The binder covers two helices and a short strand on a bacterial RelE/StbE family toxin, a type II toxin-antitoxin mRNA interferase. This surface mixes hydrophobic side chains with polar and charged ones. All structures and binding outcomes described here are computational predictions, not measurements.

Target sequence: MQARWLRKALRNLEQAHDYIAKDDPEAAIRTALKIQVAVEQLVQFPLMGRVGRVKGTRELVIANTPYFVVYRLKDNTVEILRVLHTSRRYPD

The starting binder is a nanobody, numbered sequentially along its chain: QVQLVESGGGLVQPRGSLRLSCAASGFISSIFLISWYRQAPGKEREMVSTIIISSGGTNYSDSVKGRFTISRDNAKNTVYLHMNSLKPEDTAVYYCNAVGEDDSPWGQGTQVTVSS

In silico complex, binder last:
């Protein structure tokens, strides 16, 4: 099993990092790393997230952050679709 | 595609130093961050250090903080791990990994052995 960051998800991660970095550059890096580490855990345990709100997706809340990851399992790959703040409307 | 190649591993005495290289090639403009991980026999792979490519911001695990330094050379598309004050506990295969668009490659790894 391998991970693949789709364009939207990578942009989500970059935007989350950059938003935090305006005030706290060290916290920004730590948050990005918590998300990346959680994605590596999904590679080992692809079903650890819950069934997602959008058909065919799953969701994983990232511990100690206000973010969750939307992903799907395809062709022995964990495809990362979105990285969203828990306060954001989704799937709107 | 992005490809990563590690080099610079070897056998070193305690308190010695090494510099590992992670050379990136291919579609490198899509890379957001590069991390060094290590894996000792019978242990889980653990994060060692990370650099955010655009800002140069860095992070270190507690076990290496103060002894290791991550840096990059944009002209060579290479990330370095400068390892100082090496201990037998640092013995592992060291891997670099990139987080980027459509590709999150791992290198093949480079062995670091610190003699006891």

Every substitution is in the binder, and each variant is built on and compared with the reference, the best design so far.

## Positions 50 and 102

What does Thr50Ile + Asp102Asn do? The pair is favored by the calculation and becomes the reference. In CDR2, Ile50 meets target Leu33 as threonine did, but is more hydrophobic. In CDR3, Asn102 sheds a charge yet still touches target Arg4 and keeps the backbone hydrogen bond to target Trp5. Neither substitution can be credited alone.

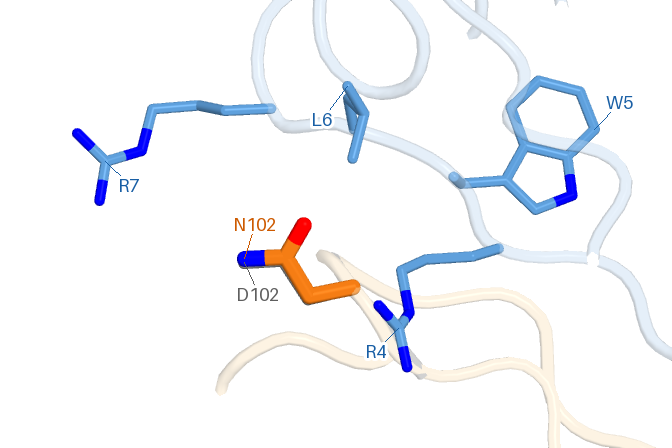
Asp102Asn near target Arg4, Trp5, Leu6 and Arg7, with the old side chain gray, the new one orange and target residues blue. In every panel, a dashed line is a polar contact in that particular model; some don't hold up in repeat predictions, and the text doesn't count them.

## Position 104

How does Ser104Asn in CDR3 fare? It is expected to reduce affinity. Serine only grazes target Ala3 and Trp5, while asparagine rests against Trp5. However, binder Tyr37 loses its hydrogen bond to target Gln36, which may outweigh that gain.

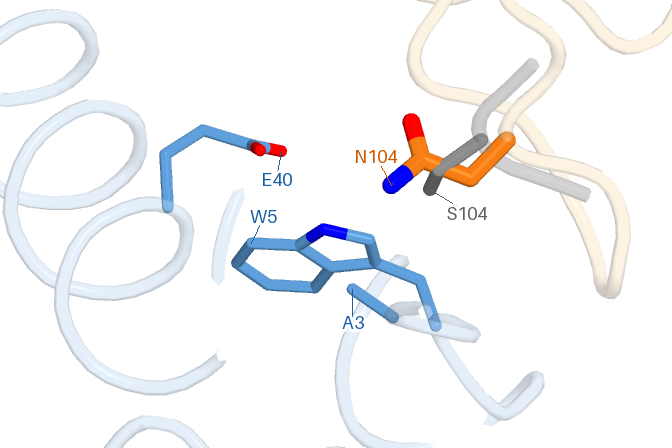
Ser104Asn with target Ala3, Trp5 and Glu40.

## Position 99

What follows from Val99Asn in CDR3? The calculation strongly disfavors it. Valine lies against target Trp5 and Gln36; asparagine keeps the first contact and hydrogen-bonds to Gln36. Meanwhile, binder Ser35 loses its bond to that glutamine, and binder Tyr37 and Ile52 lose packing. The amide may disturb an already well-partnered residue.

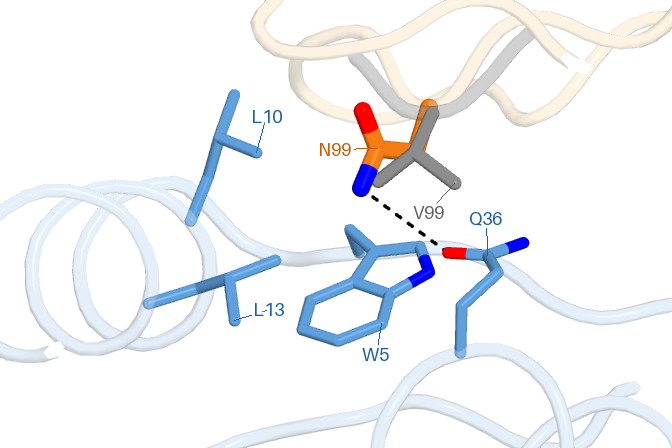
Val99Asn with target Trp5, Leu10, Leu13 and Gln36.

## Position 52

What happens with Ile52Leu in CDR2? A large drop in affinity is expected. Isoleucine spans target His17 and Ile29, whereas leucine reaches only His17, which binder Phe32 now loses. Binder Asn59 picks up Ile29, apparently without compensating. Since the two isomers are similarly hydrophobic, shape probably matters here.

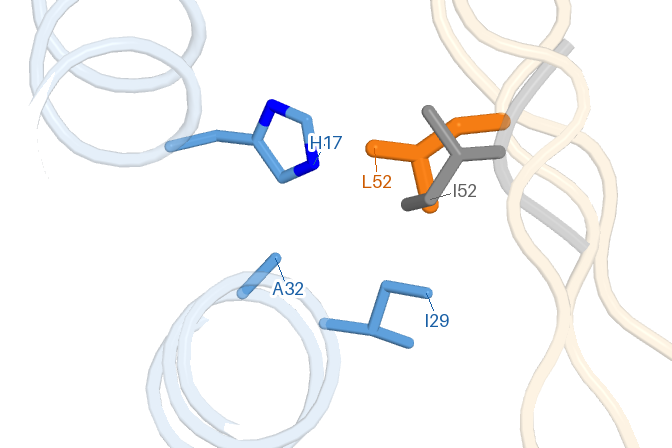
Ile52Leu with target His17, Ile29 and Ala32.

## Position 102

How does Asn102Lys compare? It is disfavored by the calculation. The backbone bond to target Trp5 survives, but contact with target Arg4 goes, as does the bond from binder Tyr37 to target Gln36. A positive charge may sit poorly beside the target's arginines.

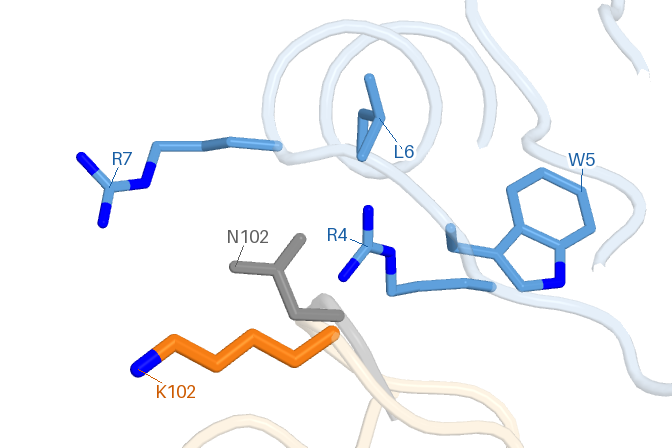
Asn102Lys with target Arg4, Trp5, Leu6 and Arg7.

## Position 32

What is the effect of Phe32Arg in CDR1? It is expected to reduce affinity sharply. The phenylalanine ring lies across target Leu10, Leu13, Glu14 and His17. With arginine, the complex cannot be modelled reliably, so its contacts are unknown. A flexible, charged chain is plausibly a poor substitute for that ring.

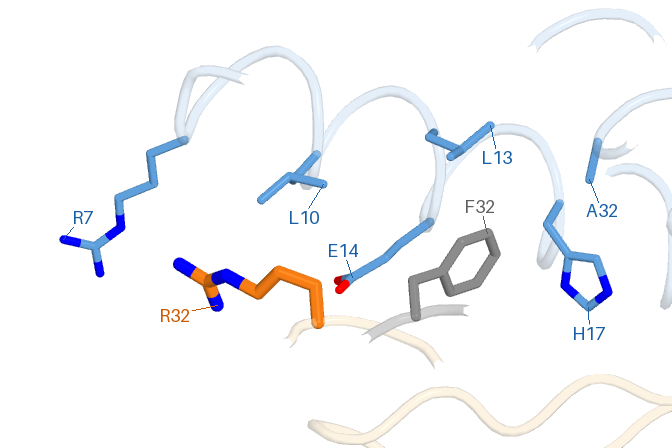
Phe32Arg with target Arg7, Leu10, Leu13, Glu14, His17 and Ala32.

## Positions 57 and 104

Where does Gly57Val + Ser104Asn lead? The combination is heavily disfavored by the calculation. In CDR2, Val57 presses on target Ile29, which glycine only brushed, while Asn104 stays as loosely engaged as serine. Despite other new contacts, binder Phe32 loses target His17, and binder Asn102 loses its backbone bond to target Trp5. These losses may matter more than the added packing.

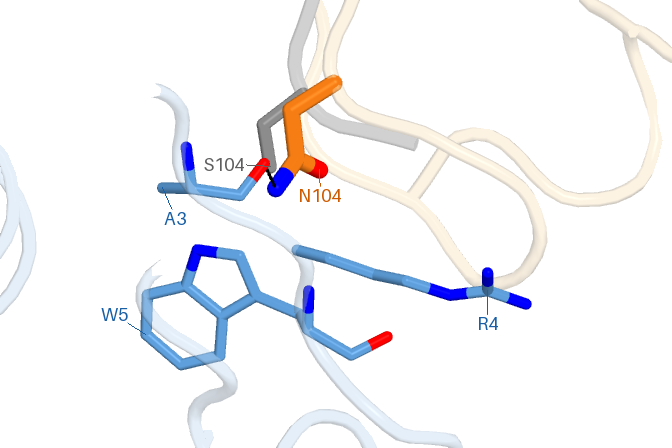
Ser104Asn with target Ala3, Arg4 and Trp5.

## Position 35

What does Ser35Thr in CDR1 do? Predicted affinity is essentially unchanged, and the reference stays. Serine hydrogen-bonds to target Gln36, whereas threonine only skims it. That bond alone therefore seems dispensable when the replacement is small.

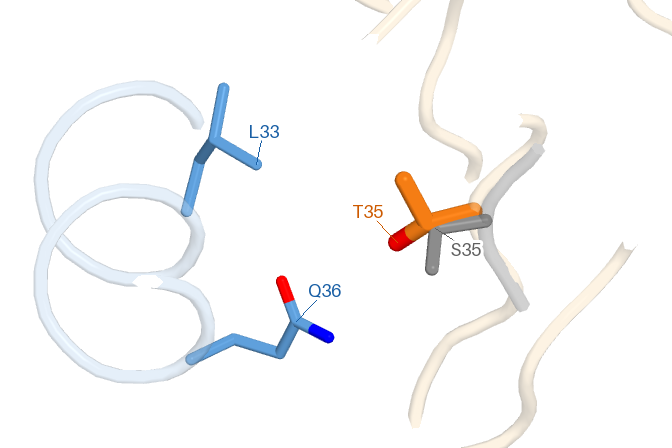
Ser35Thr with target Leu33 and Gln36.

## Position 100

How does Gly100Ala in CDR3 fare? It is expected to enhance affinity and is carried forward. Like glycine, alanine makes only glancing contact with target Trp5 and Leu10, though binder Ser104 now settles against target Ala3. Direct contacts explain little; alanine may steady the loop by restricting its backbone.

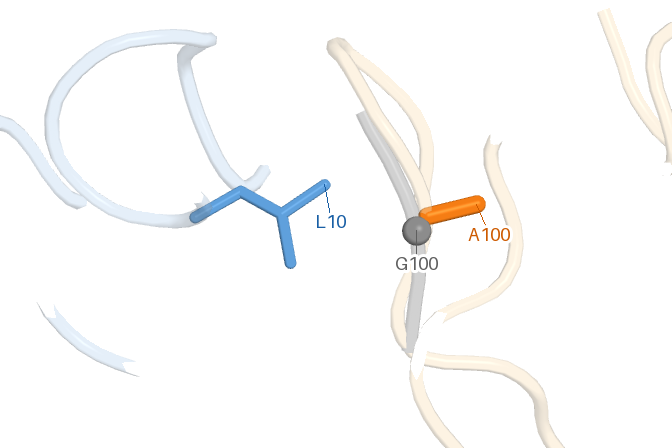
Gly100Ala beside target Leu10.

## Positions 32 and 97

What comes of Phe32Lys + Asn97His? The calculation strongly disfavors the pair. Lys32 keeps target Leu10 and forms a salt bridge with target Glu14, but gives up the ring's contacts with Leu13 and His17. In CDR3, His97 retains asparagine's bond to target Gln36 and adds one to target Glu40. The polar gains may not repay the lost packing, although the two effects cannot be separated.

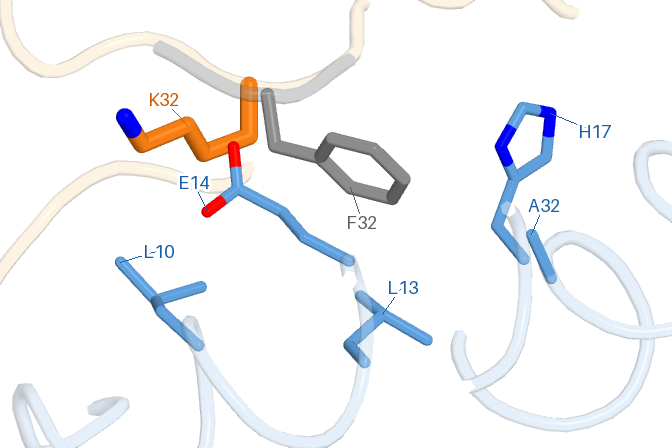
Phe32Lys with target Leu10, Leu13, Glu14, His17 and Ala32.

## Position 32 again

What about Phe32Asn? Affinity is expected to fall steeply. No trustworthy binding arrangement emerges, as with arginine. Because asparagine is neutral, charge alone is unlikely to explain these results; the common factor is loss of the ring covering target Leu10, Leu13, Glu14 and His17.

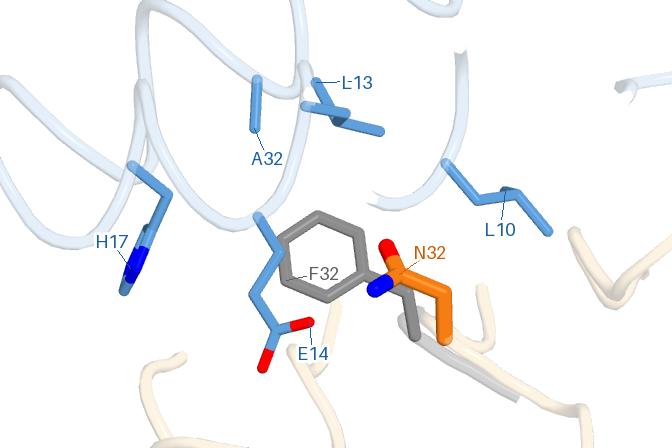
Phe32Asn with target Leu10, Leu13, Glu14, His17 and Ala32.

## Positions 32 and 99

How does Phe32Leu + Val99Pro compare? It is strongly disfavored by the calculation. Leu32 keeps target Leu10 and Glu14 but misses Leu13 and His17. Pro99 touches target Gln36 as well as valine's partner Trp5, yet binder Tyr37 disengages from Gln36 and binder Ile52 from target Ile29. Either the smaller leucine or proline's backbone constraint could be responsible.

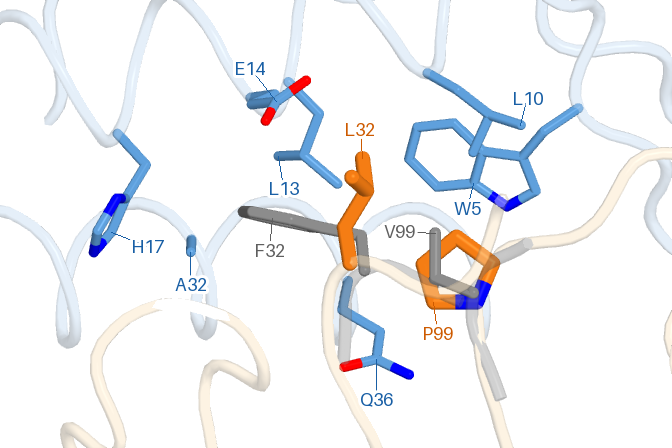
Phe32Leu + Val99Pro with target Trp5, Leu10, Leu13, Glu14, His17, Ala32 and Gln36.

## Position 35 again

What follows from Ser35Asn? It is expected to reduce affinity. Both side chains hydrogen-bond to target Gln36, so the contacts do not explain the difference. Given that threonine is tolerated, the site may have limited room for a longer amide.

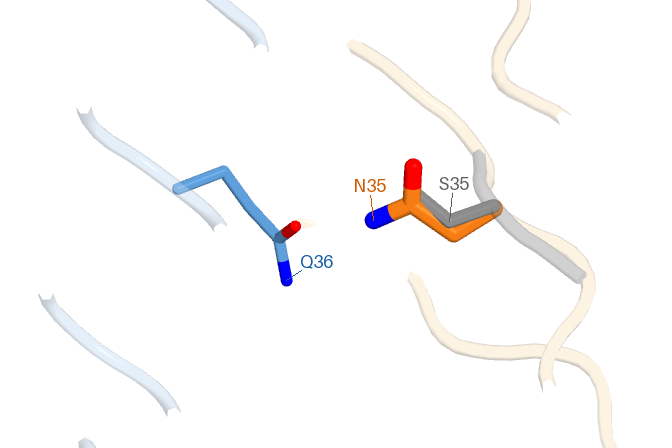
Ser35Asn beside target Gln36.

## Position 104 with Ala100

What does Ser104Asn do on the present reference? Here the calculation favors it, and it is kept. Asparagine retains serine's contact with target Ala3 and adds both packing and a hydrogen bond to target Trp5. This same substitution is disfavored when binder position 100 is glycine, which suggests that Ala100 positions the loop so the amide can engage.

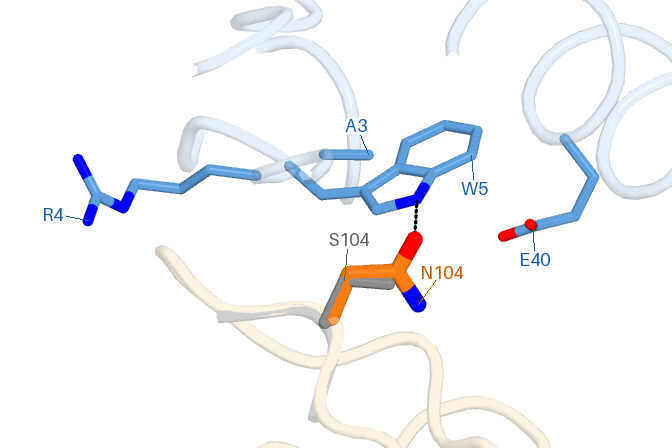
Ser104Asn with target Ala3, Arg4, Trp5 and Glu40.

## Position 101

How does Glu101Pro in CDR3 fare? Lower affinity is expected. Proline still touches target Arg7 and adds target Leu10, but cannot make glutamate's salt bridge with Arg7. The charge pair seems more valuable than the extra packing, though proline may also strain the loop.

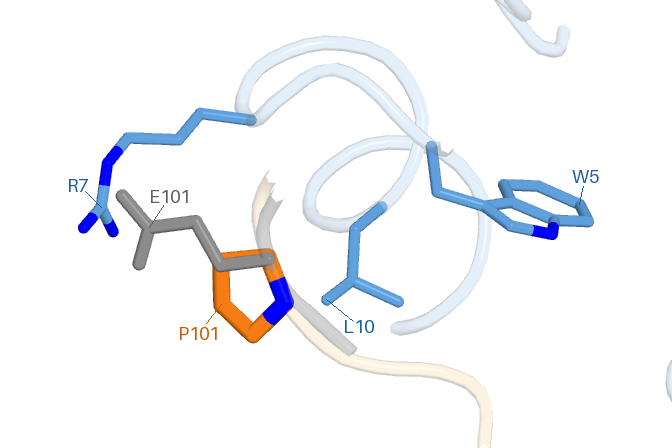
Glu101Pro with target Trp5, Arg7 and Leu10.

## Positions 52 and 104

What happens with Ile52Met + Asn104Val? The pair is heavily disfavored by the calculation. Met52 keeps target His17 but trades Ile29 for Glu14, while Val104 loses the hydrogen bond and most contact with target Ala3 and Trp5. The binder shifts on the target and, despite new contacts elsewhere, its Phe32 leaves target Leu13, Glu14 and His17. Either substitution could drive this rearrangement.

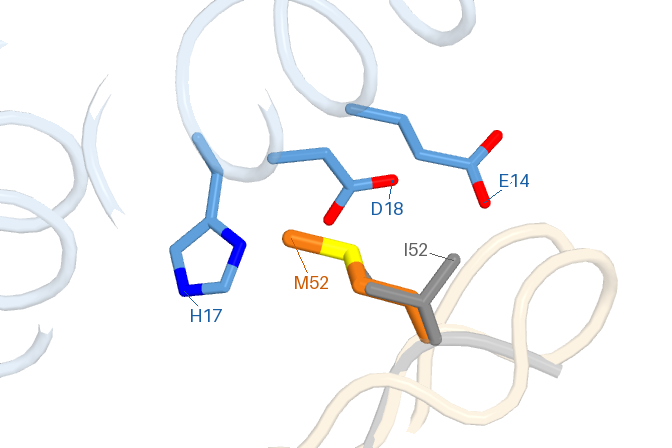
Ile52Met with target Glu14, His17 and Asp18, the old binder superimposed on the new pose.

## What the predictions favor

The best design carries Thr50Ile + Gly100Ala + Asp102Asn + Ser104Asn. It is expected to bind far better than the starting nanobody, and its interface is modelled with confidence.

Final sequence: QVQLVESGGGLVQPRGSLRLSCAASGFISSIFLISWYRQAPGKEREMVSIIIISSGGTNYSDSVKGRFTISRDNAKNTVYLHMNSLKPEDTAVYYCNAVAENDNPWGQGTQVTVSS

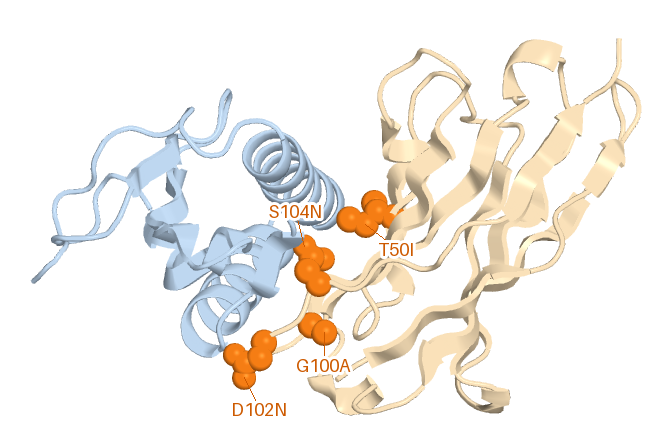
The final complex, with the target pale blue, the binder pale orange and side chains that differ from the start as orange spheres.

On the helices, the predictions favor a broad aromatic ring at binder position 32, covering target Leu10, Leu13, Glu14 and His17, and isoleucine at 52, bridging target His17 and Ile29. Hydrophobic binder residues Met47 and Ile50 cover target Leu33. Target Gln36 is served by binder Tyr37, Asn97 and a small side chain at 35.

Along the target's strand, the favored CDR3 has valine at 99 against target Trp5, glutamate at 101 paired with target Arg7, and backbone bonds from 102 and 103 to Trp5. Alanine at 100 helps, and asparagine at 104 is favored only in its company.

The calculations argue against polar or charged replacements for binder Phe32, leucine at 52, asparagine at 35 or 99, proline at 101 and lysine at 102. A new contact is seldom favored when it costs established ones elsewhere.